# An antibody against an acidic surface of a DUF222 protein

How does an antibody grip a surface where carboxylates crowd around a few nonpolar side chains? Covering the nonpolar groups is favorable, but any acid stripped of water along the way needs a new polar partner. That is the problem posed by this DUF222 domain-containing protein from Halobacteria. All structures and binding effects described here are computed predictions, not laboratory measurements.

Target sequence, possibly one domain of the protein: MTVDTGEAPITGAVVERVAQGVDPTPSAIADALLALNAELIGRHGELERRAVHVTVDGTRAYRVGRDEWAALLDDFDFDESTAAALRLAHTEQARLLFATAVGADDRFTSDEAGVVVGIDTAEQF

Starting antibody Fv: VH: QVQLVQSGAEVKKPGSSVKVSCKASGGDFRVDGFHWVRQAPGQGLEWIGRIIPIISMTNYNQKFKGRATITADKSTSTAYMELSSLRSEDTAVYYCARWGYDYGKPSGYWGQGTLVTVSS VL: QIQLTQSPSSLSASVGDRVTITCSASSSVNRLYWYQQKPGKAPKAWIYYASTLASGVPSRFSGSGSGTDYTLTISSLQPEDFATYYCQQSSGKLWTFGGGTKVEIK

Numbering is sequential along each chain, and antibody residues carry VH or VL. The site includes a helical stretch of the target from D31 to R43 and a loop from D75 to F78. Each variant is built on, and compared with, the parent sequence, meaning the best design so far.

## CDR-H2 and CDR-H3 at the edges of the site

Here's the takeaway for VH N59R with VH Y103W: predicted binding deteriorates. In the parent, VH N59 grazes target D77 and VH Y103 rests against target F125. Both replacements are larger, but the variant cannot be placed reliably, and neither mutation can be blamed alone. Both are dropped.

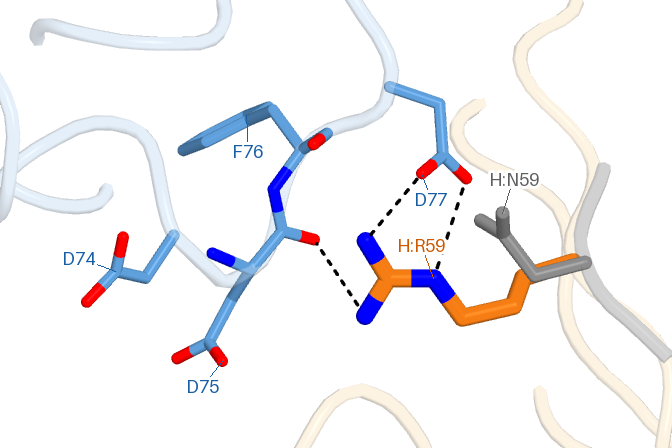
VH N59R near target D74 to D77, with the old side chain gray, the new one orange and target residues blue. Dashes in these pictures mark polar contacts in a single prediction; some don't hold up in repeat predictions, and the text doesn't count them.

For this binder, VH N59V is predicted to hinder binding severely. Valine puts a branched hydrocarbon where an amide lies beside target D77. No dependable structure emerges, but the losses with both valine and arginine would fit a need for a compact polar group. Asparagine stays.

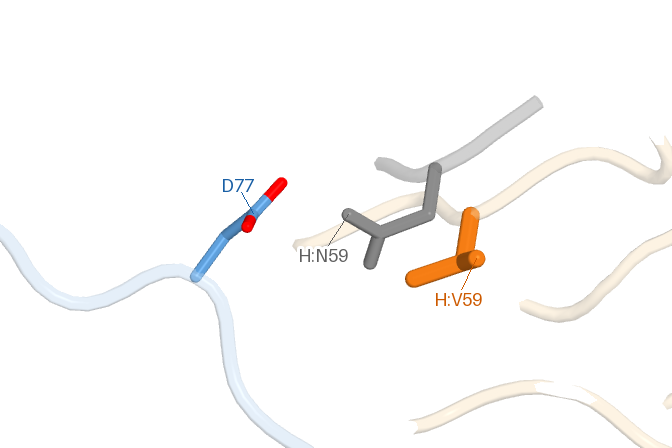
VH N59V beside target D77.

Next comes VH G104L with VL R31K, and the computed verdict is a large loss. VH G104 brushes target I41, G42, A122 and F125, while VL R31, in CDR-L1, forms salt bridges with target E39 and D75. Leucine may crowd its neighbors, and lysine may not reproduce arginine's broad hydrogen bonding. The variant's geometry is too uncertain to tell, and neither mutation is kept.

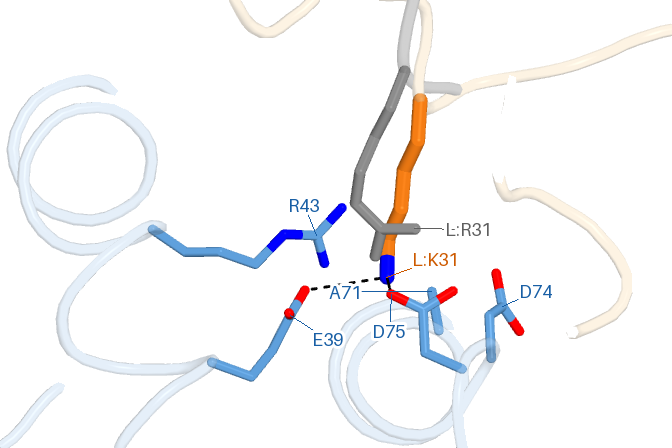
VL R31K among target E39, R43, D74 and D75.

What VH K105V does to predicted binding, relative to the parent sequence, is reduce it sharply. This CDR-H3 lysine lies against target F125, and its long chain may reach a ring that valine cannot. Without a trustworthy model of the variant, that remains an inference. The parent is unchanged.

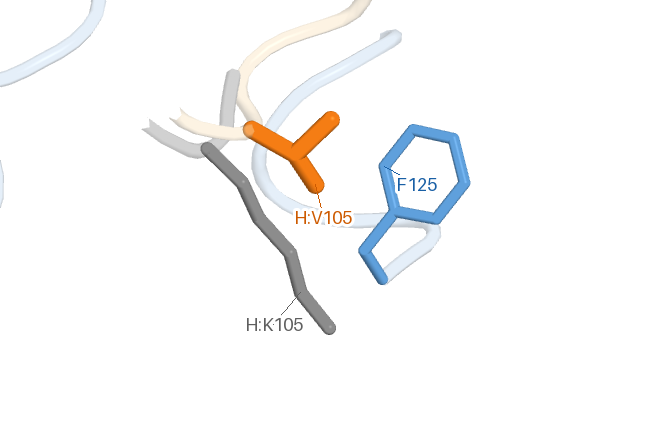
VH K105V next to target F125.

## Across the target helix and acidic loop

The takeaway for VH I54K is that modelled binding deteriorates greatly. The CDR-H2 isoleucine sits against target D31 and L34. A lysine near an aspartate looks attractive, but burying its charge may cost more than pairing returns. The new arrangement is unresolved, and isoleucine remains.

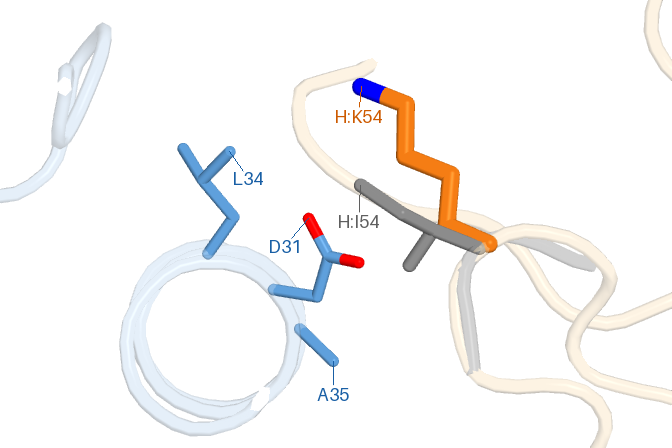
VH I54K laid onto the parent's pose, with target D31, L34 and A35.

For this binder, VH M57Q helps predicted binding greatly. The CDR-H2 methionine contacts target F76, D77 and F78. Glutamine gives up F78, stays against F76 and D77, and hydrogen-bonds to the backbone of D75 and D77. Its amide probably satisfies backbone groups that methionine can only cover.

Nearby, VH N59 gains a hydrogen bond to target D77, VH I54 reaches target A35 and VH I55 reaches target F76, while VL R31 stops packing against target R43. This variant becomes the parent sequence.

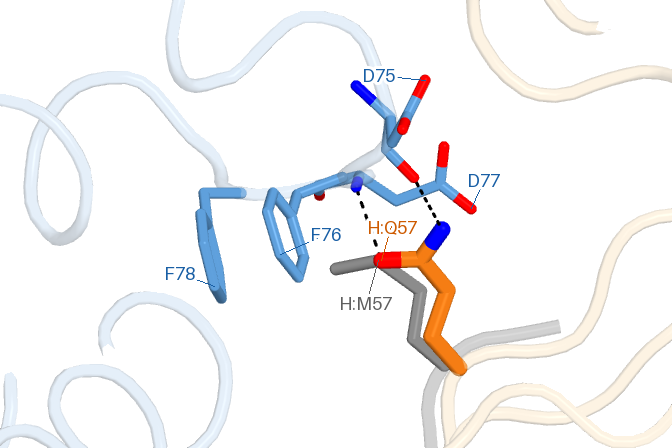
VH M57Q alongside target D75, F76, D77 and F78.

On VH G104A, the computed verdict is a loss. Glycine lightly touches target I41, G42 and F125; alanine keeps only I41 and F125, and VL Y49 gains a hydrogen bond to the backbone of target G42. These contacts do not explain the decline. Together with the leucine variant, it suggests that CDR-H3 needs glycine's small size or backbone freedom, and glycine stays.

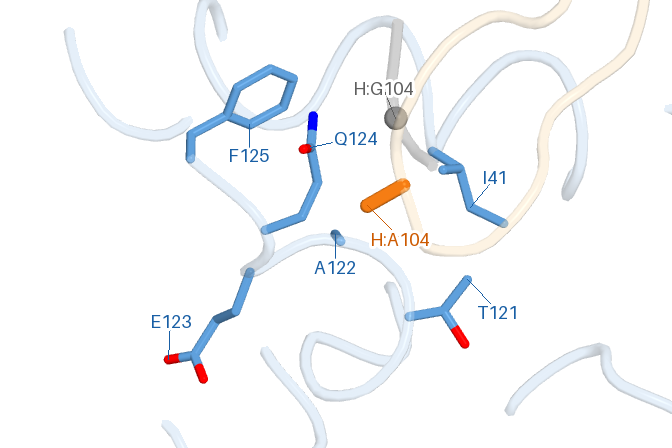
VH G104A with target I41 and T121 to F125.

What VH I55K does to expected binding is reduce it drastically. The isoleucine nestles against target A35, F76 and F78, where helix and loop form a shared nonpolar patch. A charge is probably unwelcome there, although the variant has no reliable structure to confirm it. The mutation is discarded.

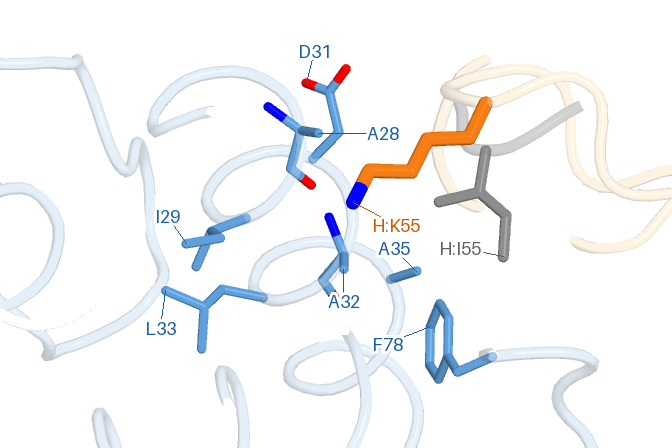
VH I55K laid onto the parent's pose, near target D31, A32, A35 and F78.

Here's the takeaway for VH Q57N with VL K93N: predicted binding deteriorates badly. VH Q57 bonds to the target loop's backbone, and VL K93, in CDR-L3, lies along target D75 to D77 and forms a salt bridge with D77. Asparagine shortens both side chains and removes the lysine's charge. Either mutation could be responsible, and the bound arrangement is uncertain. Neither is retained.

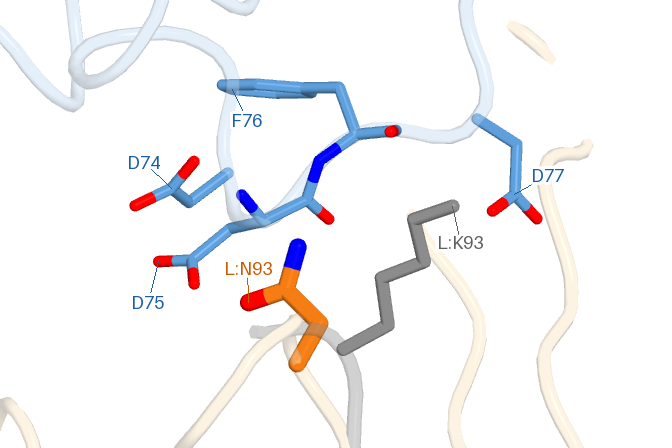
VL K93N laid onto the parent's pose, beside target D74 to D77.

For this binder, VH I54H is expected to hinder binding strongly. Isoleucine now meets target D31, L34 and A35. A flat, polar ring may fit this helical surface poorly, consistent with the lysine result, but the variant cannot be positioned with confidence. The parent stands.

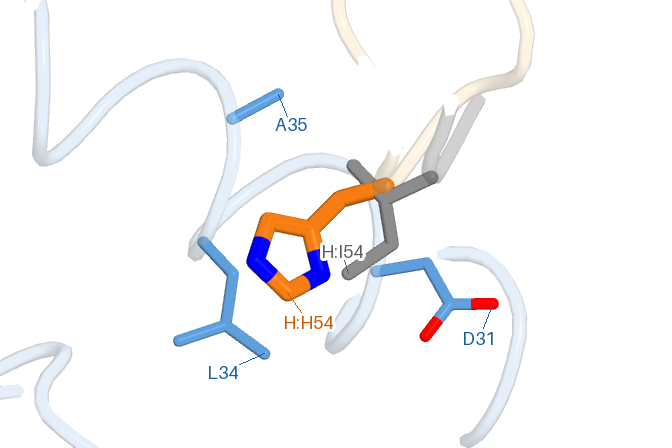
VH I54H facing target D31, L34 and A35.

## The rim at CDR-H1 and CDR-L3

For VH R30L, the modelled verdict is a loss. Arginine only skims target L34, and leucine makes no persistent contact. So faint a contact explains little; losing a positive charge near an acidic target may matter more. Arginine is kept.

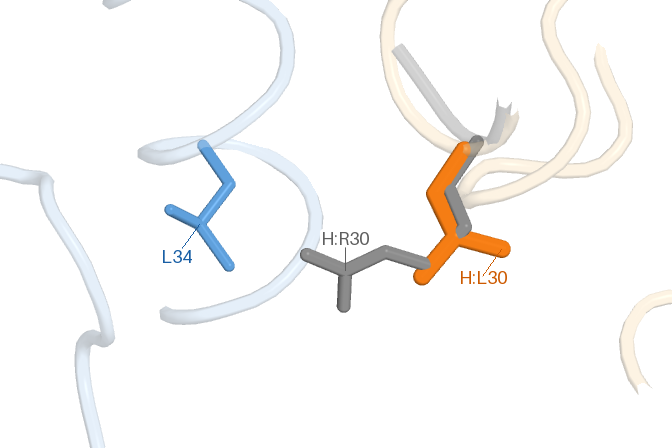
VH R30L near target L34.

What VL S90D does to predicted binding, relative to the parent sequence, is improve it. Serine makes glancing contact with target D75, whereas aspartate has no lasting contact with the target. The contacts do not account for the gain, which might arise indirectly through the shape of CDR-L3. The mutation joins the parent sequence.

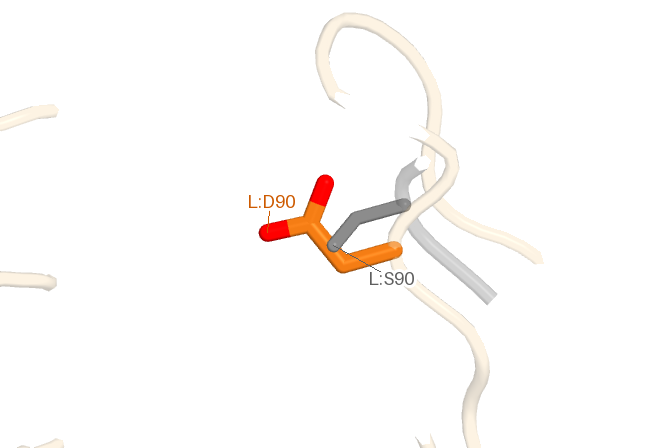
VL S90D, with no target residue close enough to be drawn.

## The VH loops along the helix

The takeaway for VH Y101T is that computed binding deteriorates. The CDR-H3 tyrosine lies over target G42, while threonine holds no stable contact. Glycine leaves the helix backbone exposed, and a broad ring can probably cover it where a short side chain cannot. Tyrosine remains.

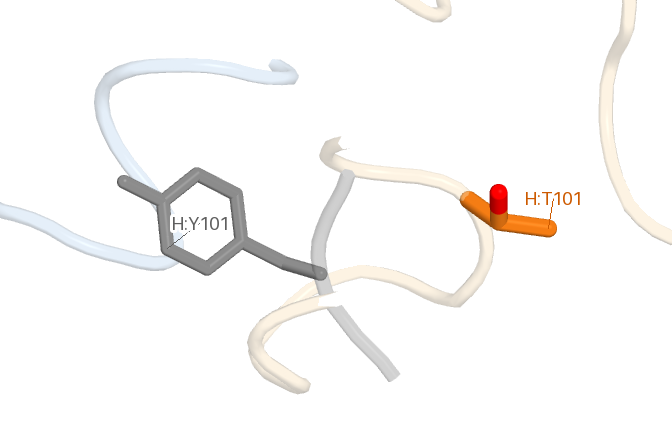
VH Y101T, with the old binder laid onto the new pose and no target residue near enough to draw.

For this binder, VH I54L with VH P106W hinders predicted binding severely. Leucine keeps target D31 and L34 but loses A35. Tryptophan just reaches target A38, where proline has no regular target contact, and VH Y101 picks up target I41. Altered branching may spoil the fit, or replacing a rigid proline may disturb CDR-H3. The effects cannot be separated, and both mutations are dropped.

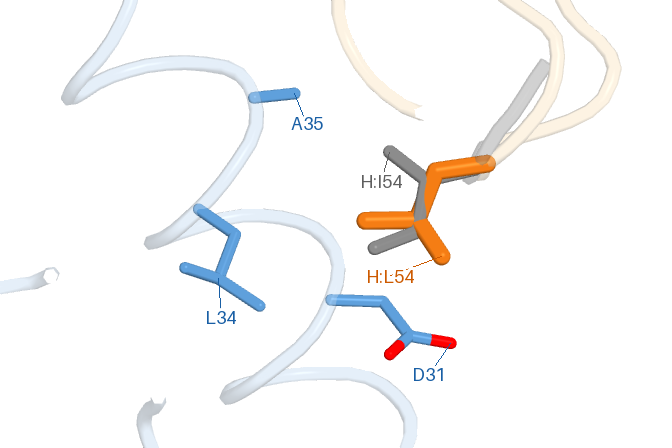
VH I54L with target D31, L34 and A35.

On VH D32Y with VH I54V, the computed verdict is a gain. Valine keeps target D31 and A35 but releases L34, and VH position 32, in CDR-H1, has no consistent target contact before or after. VH Y101 gains target I41, while VL K93 loses its packing against target D77. Valine preserves isoleucine's beta branching, and removing an aspartate may ease repulsion, but neither mutation can take sole credit. Both are carried forward.

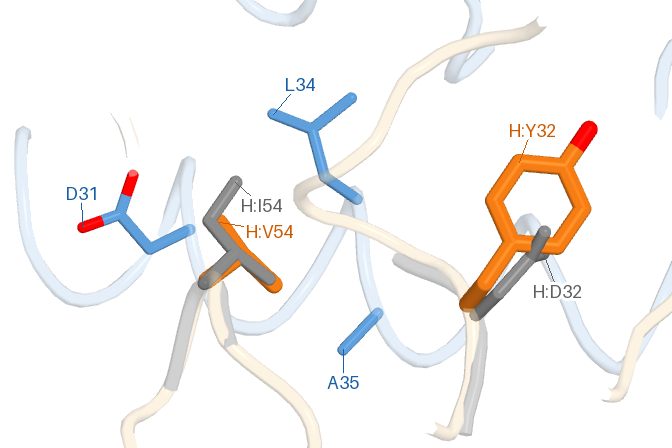
VH I54V and VH D32Y, with target D31, L34 and A35.

## The interface as a whole

The best design combines VH D32Y, VH I54V, VH M57Q and VL S90D. It is predicted to bind far better than the start, and its interface is modelled with confidence.

Final sequence: VH: QVQLVQSGAEVKKPGSSVKVSCKASGGDFRVYGFHWVRQAPGQGLEWIGRIIPVISQTNYNQKFKGRATITADKSTSTAYMELSSLRSEDTAVYYCARWGYDYGKPSGYWGQGTLVTVSS VL: QIQLTQSPSSLSASVGDRVTITCSASSSVNRLYWYQQKPGKAPKAWIYYASTLASGVPSRFSGSGSGTDYTLTISSLQPEDFATYYCQQDSGKLWTFGGGTKVEIK

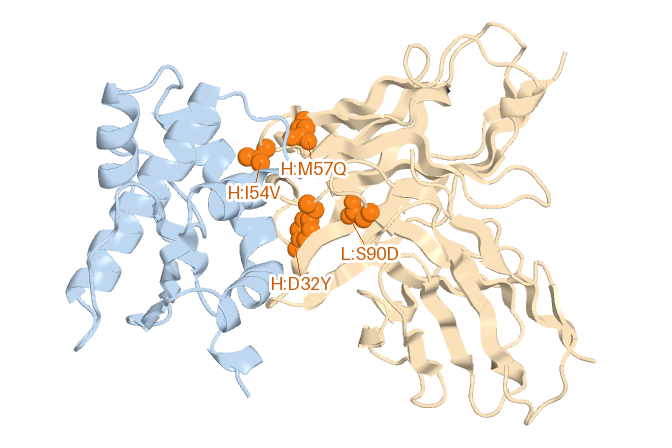
The final complex, with the target pale blue, the binder pale orange and side chains that differ from the start as orange spheres.

Over the target's helix and phenylalanines, the predictions favor aliphatic side chains: VH V31 on target L34 and A38, VH I52 on target F76, and VH I55 across target A35, F76 and F78. VH position 54 appears to suit beta-branched valine or isoleucine, and VH position 101 an aromatic ring over target G42.

At the acidic loop, they favor polar partners of suitable length. VH R50 and VH Q57 bond to the target backbone, VH N59 bonds to target D77, and VL R31 and VL K93 pair with target D75 and D77, respectively. Glutamine at VH 57 gives the largest predicted gain.

The predictions argue against lysine at VH 54 or 55, histidine at VH 54, valine at VH 59 or 105, leucine at VH 30, enlarging VH G104 and shrinking VH Y101. Acidic as this target is, they favor positive charge beside its loop and around the rim, with the nonpolar patch left to nonpolar side chains.